Reshaping a nanobody against a Ruminococcus excisionase-family protein

The starting design is a nanobody that sets all three of its CDR loops against a largely helical patch of its target, an excisionase-family DNA binding domain protein from Ruminococcus. Every structure and every effect on binding described here is a computer prediction, not a measurement. Residues are numbered sequentially along each chain, not by an antibody scheme.

Target: MALTKKSYNKMFKNYPDVVSAKDVAEMVGIGLKKAYRLLRTGEIRAFRCGNTFKAAKIEVIEYIYVRQCAQQKGDDPDKK

Starting nanobody: QVQLVESGGGLVQAGGSLRLSCAASGIIFSLVSMAWYRQDPGKQRALVARIFINGRIIYDDSVKGRFTISRDNAKNTVHLQMNSLKPEDTAVYYCNARDTDRDEDYWGQGTQVTVSS

Backbone model:
């Protein structure tokens, strides 16, 4: 199912504008360790808040959207 | 079978320019972040520049304003334009692809950059 960024904003409307690693894990549908790794390595743009990482919700949506688009191109019907 | 093949290294005088290229195969290029690392003898590889899947870029402070990373997803290539080169830039430069889904890094064989005084 191909979703737009607008659709992701609606889907995640109940998440705060600044999200925790736990929120990222839920939004992306991954384990907490992988969510932390995405934030620590910068694959999702993050900032440090005390001993934790935080991210803007829009950065998480951007990550999801870009990967969705890339996977759809990887399934290009012209590929043999 | 992931392959990363670097090119464009060589000997250049200080103040000169080089353009490094890296061709990738065996991966879905749009799903990996791409980077250039450097390695000095006896040291660990250090990040020079990274370009993420969404186009966001980070640079090591020492190269900001002098180096430019870019990627071409249609050609499966990443480039490093190296301007205003200094002798301190002398190192082996490695192309890196990071697949966060598999928690894996892939590396090229490296290309030597030598900047003479």
């Amino acid at each position: 199912m191909a979703l737009t960024k607008k659709s992701y904003n609606k889907m995640f409307k109940n998440y705060p504008d600044v999200v925790s690693a736990k929120d990222v894990a839920e939004m992306v549908g991954i384990g907490l360790k992988k969510a932390y790794r995405l934030l620590r390595t910068g694959e999702i743009r993050a900032f440090r808040c005390g001993n934790t990482f935080k991210a803007a919700k829009i950065e998480v949506i951007e990550y999801i959207y870009v990967r969705q688009c890339a996977q759809q191109k990887g399934d290009d019907p012209d590929k043999k | 079978q992931v392959q990363l093949v670097e090119s464009g290294g060589g000997l250049v005088q200080a103040g000169g320019s080089l353009r490094l290229s890296c061709a990738a195969s065996g991966i879905i290029f749009s799903l990996v972040s791409m980077a250039w690392y450097r390695q000095d003898p006896g040291k660990q590889r250090a990040l020079v520049a990274r370009i993420f899947i969404n186009g966001r870029i980070i640079y090591d402070d020492s190269v900001k304003g002098r180096f430019t990373i870019s990627r071409d997803n249609a050609k499966n290539t990443v480039h490093l334009q190296m301007n205003s080169l200094k002798p301190e830039d002398t190192a082996v430069y490695y192309c890196n692809a990071r697949d966060t889904d598999r928690d894996e890094d892939y590396w090229g064989q490296g290309t030597q950059v030598t900047v003479s005084s």

In CDR1, L31 lies against the target's R67, A70 and Q71, and S33 hydrogen bonds to target E43. In CDR2, F52 covers the target's G42 and E43, I53 meets its Y63 and V66, N54 rests on its E62, and R56 reaches its G42 and R45. In CDR3, T100 sits against target L38 and E43, while D101 and D103 form salt bridges with target R67 and R37, respectively. Each mutant is built on the running best, initially this design, and compared with it.

When introduced into this binder, R98N has essentially no predicted effect on binding. The CDR3 arginine only grazes the target's T41 and E43, and asparagine still brushes E43. Such a marginal contact seems to need neither length nor charge. The running best is unchanged.

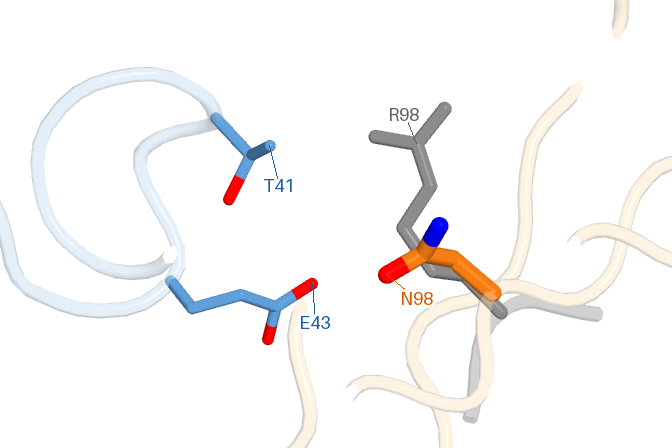
R98N beside target T41 and E43, with the old side chain in gray, the new one in orange and target residues in blue. In every panel, a dashed line is a polar contact in that particular model; the text follows the consensus of the predictions, so the two can differ.

Swap in L31Q and the nanobody ends up a far weaker predicted binder, with no reliable placement on the target. Leucine lies along the helix bearing target R67, A70 and Q71. A polar amide is probably a poor partner for the alanine and the hydrocarbon stems of its neighbors.

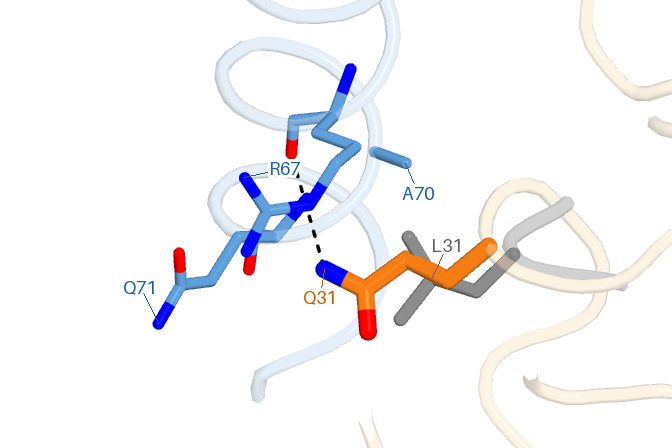
L31Q with target R67, A70 and Q71.

Predicted binding after T100W/D101H is worse than that of the running best. A bulky ring replaces the threonine next to target L38 and E43, and histidine removes the charge paired with target R67. The complex becomes uncertain, and either substitution could be responsible.

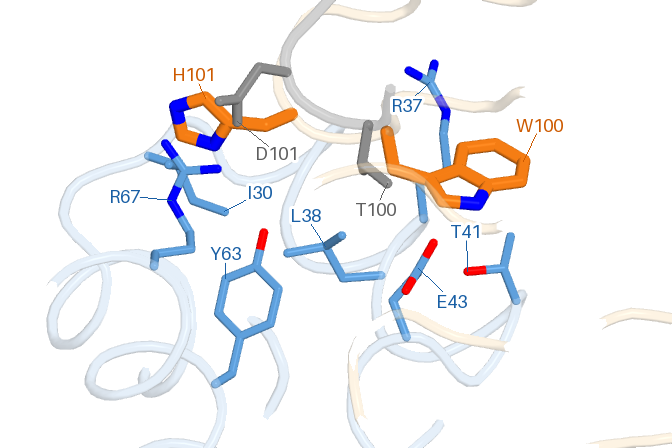
T100W/D101H with target residues including L38, E43 and R67.

In this binder, R56K severely impairs modelled binding. Arginine hydrogen bonds to the backbone of target G42 and leans on R45, whereas the lysine mutant finds no convincing position. Since the charge is retained, arginine's reach and flat, hydrogen-donating tip are probably what matter.

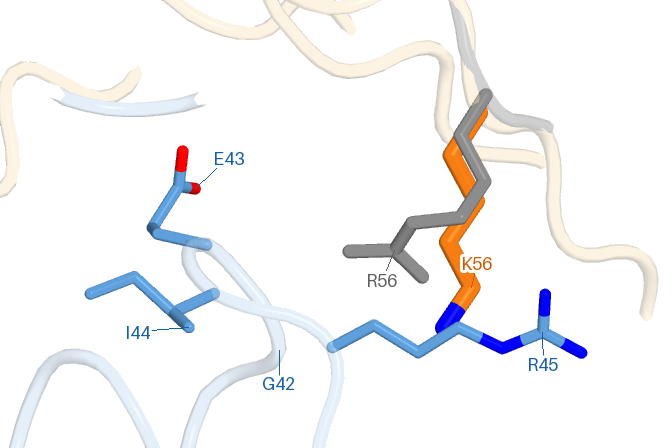
R56K laid onto the earlier design's pose, with target G42, E43, I44 and R45.

With N54P, the nanobody is expected to be a much weaker binder. Asparagine rests against target E62, and with proline the docking becomes unreliable. Proline lacks a backbone NH and restricts the chain, so it may distort CDR2.

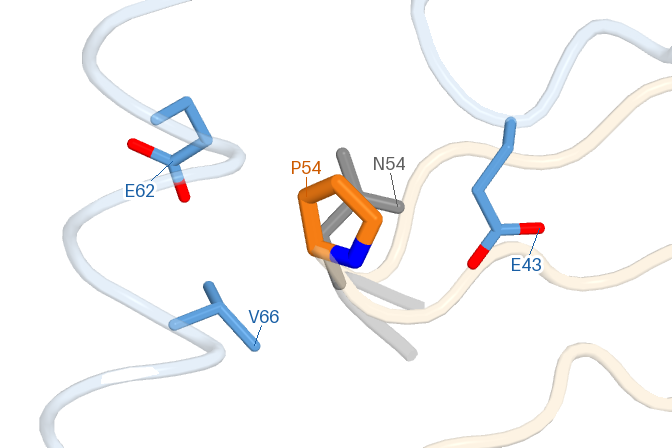
N54P with target E43, E62 and V66.

Computed binding after F52S falls far below that of the running best. The phenyl ring covers the target's loop at G42 and E43, where glycine leaves the backbone exposed to a flat partner. Serine is probably too small to do the same, and no dependable complex emerges.

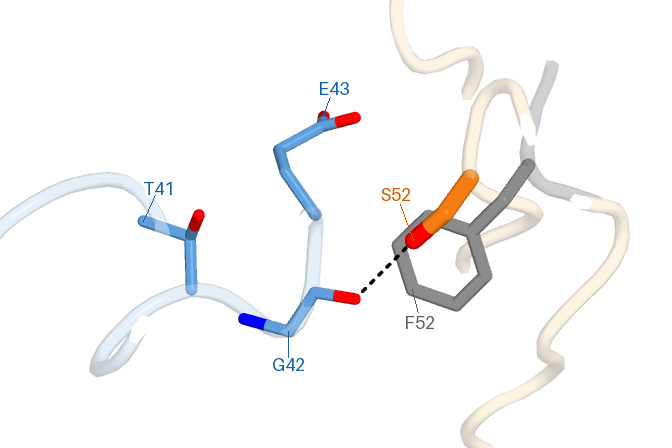
F52S with target T41, G42 and E43.

Introducing L31G/R98V impairs predicted binding and leaves the arrangement in doubt. Glycine removes the side chain facing target R67, A70 and Q71, while valine replaces an arginine that hardly reaches the target. The earlier mutants make position 31 the likelier culprit, but neither substitution is tested alone.

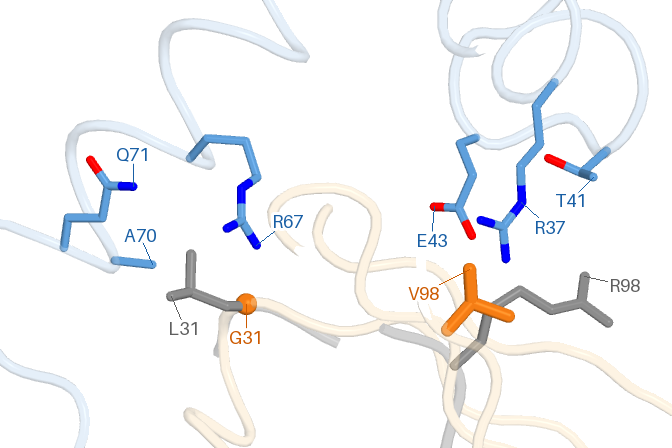
L31G/R98V with target residues including T41, E43, R67, A70 and Q71.

Swap in F52S/N54M and the result is a far weaker binder in the model, again without a trustworthy placement. Losing the ring over target G42 and E43 is already very costly by itself, so this says little about methionine beside target E62, except that it offers no rescue.

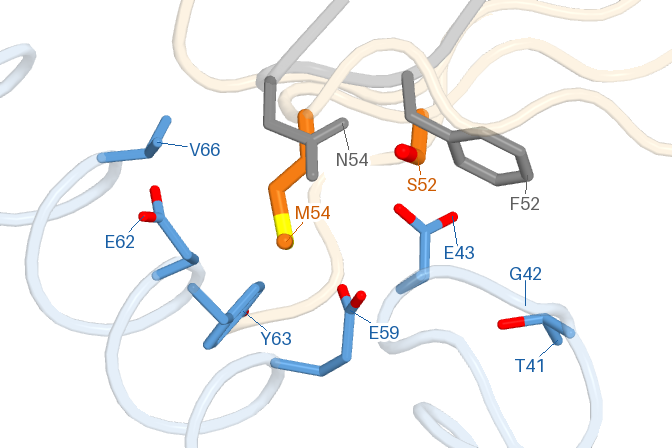
F52S/N54M with target residues including G42, E43 and E62.

Binding after S33G is predicted to be much worse than that of the running best. Glycine cannot make serine's hydrogen bond to target E43, and it may also loosen the nanobody's backbone. With the mutant's position unresolved, these explanations cannot be separated.

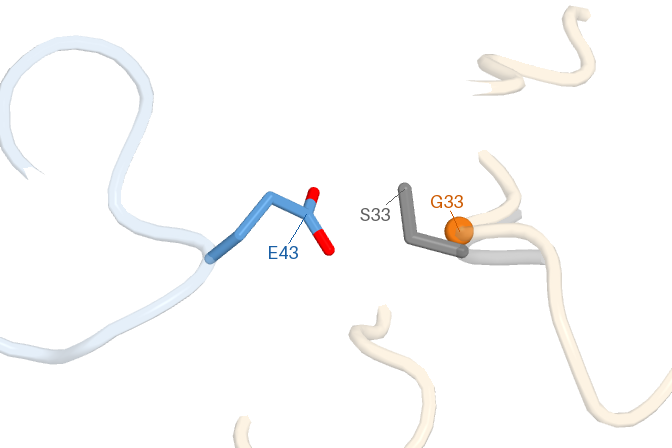
S33G with target E43.

Placed in this binder, L31P greatly impairs computed binding, and the docking is uncertain. Proline is nonpolar, but it probably lacks leucine's reach toward target R67, A70 and Q71, and it may bend CDR1.

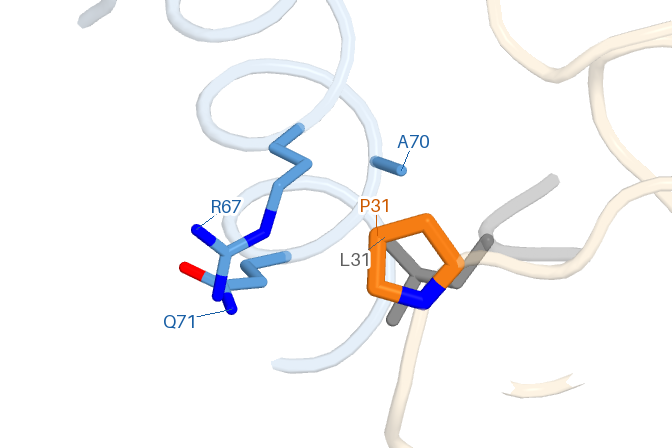
L31P with target R67, A70 and Q71.

Make the substitutions L31I/D101K and the nanobody becomes a far weaker predicted binder, with no settled position. Isoleucine changes the branching against the target helix, while lysine turns a salt bridge with target R67 into a possible repulsion. Either or both could explain the loss.

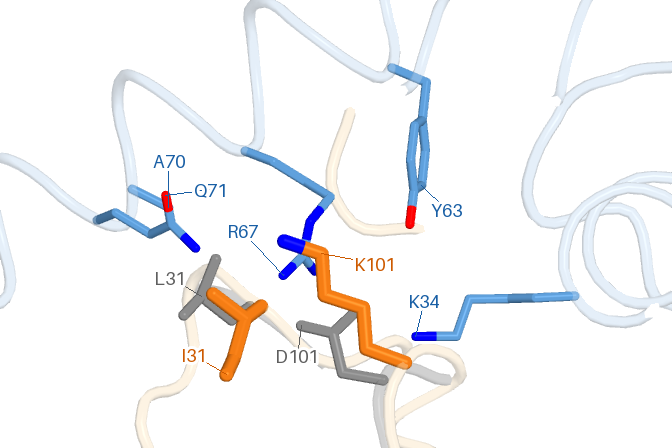
L31I/D101K laid onto the earlier design's pose, with target K34, Y63, R67, A70 and Q71.

Modelled binding after F52K is far worse than that of the running best. Lysine could in principle pair with target E43, yet no credible complex forms. As with serine, the inference is that this stretch of target loop prefers a broad ring.

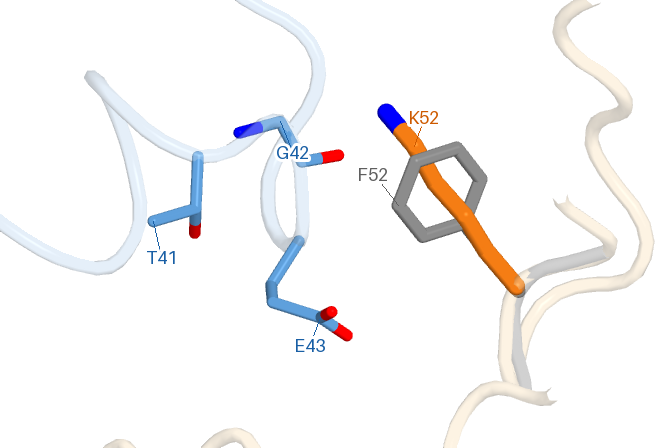
F52K laid onto the earlier design's pose, with target T41, G42 and E43.

When introduced into this binder, D101F greatly improves predicted binding. The salt bridge with target R67 gives way to a ring nestled against target I30, K34 and R67, and the backbone of F101 hydrogen bonds to target K34 and R37. The neighboring T100 gains a backbone hydrogen bond to target R37 and contact with T41.

Burying a ring among an isoleucine and the long stems of basic residues is apparently worth more than the charge pair. The binder's S33 also loses its bond to target E43, so that bond is not indispensable, whatever makes S33G so costly. This mutant becomes the running best.

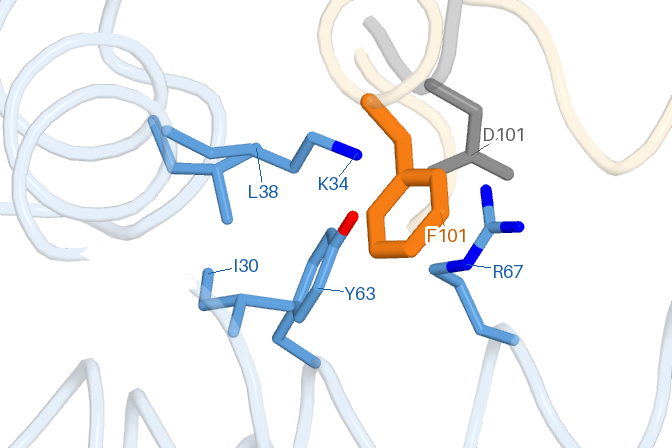
D101F with target I30, K34, L38, Y63 and R67.

Add F52Y/R98N and the nanobody ends up a stronger predicted binder. Tyrosine keeps the ring over target G42 and E43 and adds a hydrogen bond to the backbone of T41, while N98 just skims target E43. In CDR3, F101 now reaches target V28, and T100 trades its backbone bond to target R37 for one to E43, losing some close contact with T41 and E43. The binder's D99 also comes near the like-charged target E43.

Tyrosine is the likelier source of the gain, since R98N alone makes little difference in the starting design, but it is not tested separately. Both substitutions join D101F in the running best.

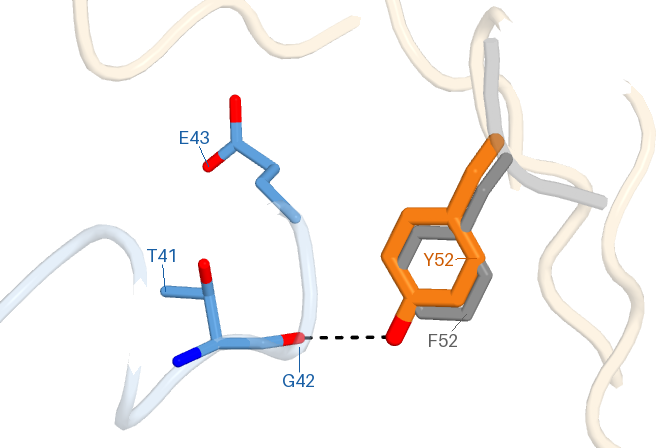
F52Y with target T41, G42 and E43.

Expected binding after L31F/D99Y is far worse than that of the running best, and the placement is unreliable. Phenylalanine may crowd the target helix where leucine fits. Tyrosine removes D99's awkward charge near target E43, but also its salt bridge with target R67. The blame cannot be divided.

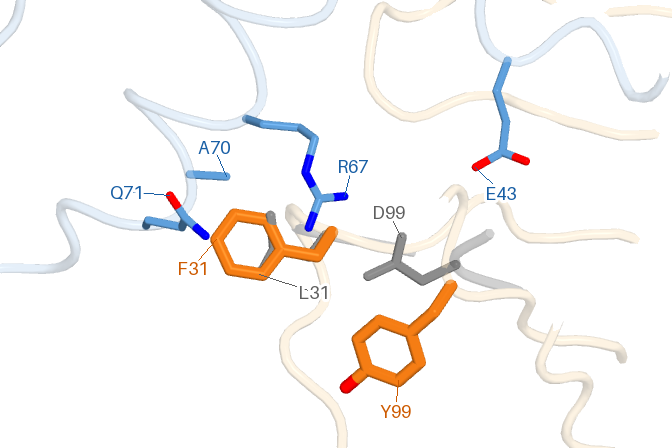
L31F/D99Y laid onto the earlier design's pose, with target E43, R67, A70 and Q71.

Introducing T100S/D103S impairs modelled binding. Threonine touches target R37 and L38 and hydrogen bonds to E43, whereas S100 bonds to target T41 and, through its backbone, R37. S103 still touches target R37 but lacks aspartate's salt bridges to K34 and R37. The binder's D99 loses its bridge to target R67, and F101 leaves target V28. New contacts, including the binder's I28 with target D76 and P77, apparently do not compensate. The lost charge pairs are a plausible cause, though neither substitution is isolated.

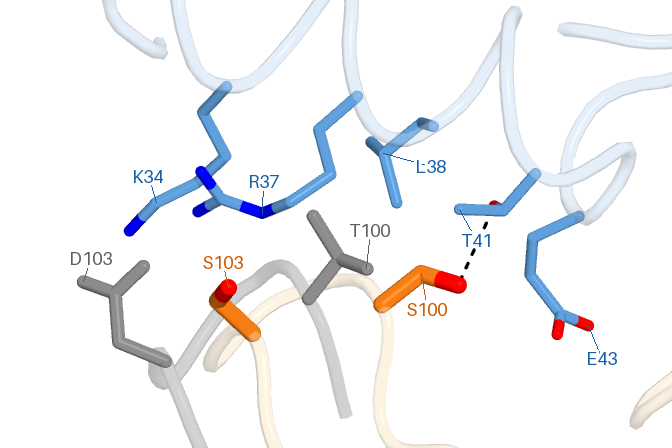
T100S/D103S with target K34, R37, L38, T41 and E43.

The best design overall carries F52Y/R98N/D101F. It is predicted to bind far better than the start, with a confidently modelled interface.

Final nanobody: QVQLVESGGGLVQAGGSLRLSCAASGIIFSLVSMAWYRQDPGKQRALVARIYINGRIIYDDSVKGRFTISRDNAKNTVHLQMNSLKPEDTAVYYCNANDTFRDEDYWGQGTQVTVSS

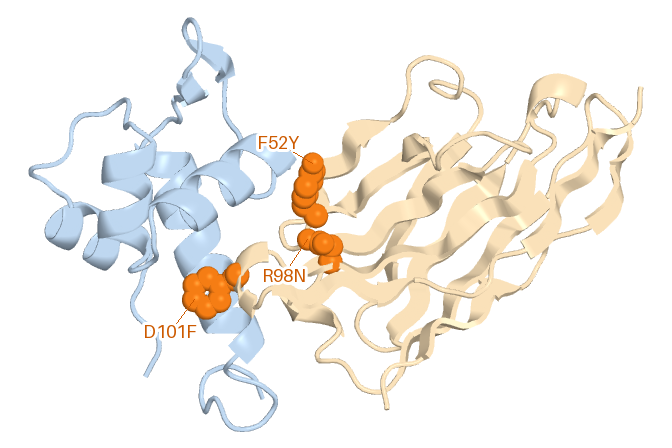
The whole final complex, with the target in pale blue, the binder in pale orange and side chains that differ from the start as orange spheres.

Against this target, the predictions favor aromatic rings at two binder positions: phenylalanine at 101, among target V28, I30 and R67, and a ring at 52 over target G42 and E43, probably best as a tyrosine that bonds to the T41 backbone. They favor leucine at 31 against the target helix, arginine at 56 for the G42 backbone, and keeping serine at 33. With less certainty, since these change only in pairs, they favor threonine at 100 and aspartates at 99 and 103 facing the target's basic R67, K34 and R37. Position 98 accepts arginine or asparagine, and I53's contact with target Y63 and V66 goes untested.

The substitutions to avoid, by these predictions, are proline at 31 or 54, glutamine at 31, glycine at 33, serine or lysine at 52, and lysine at 56. Even on this basic surface, an existing salt bridge can be worth trading for a well-seated ring.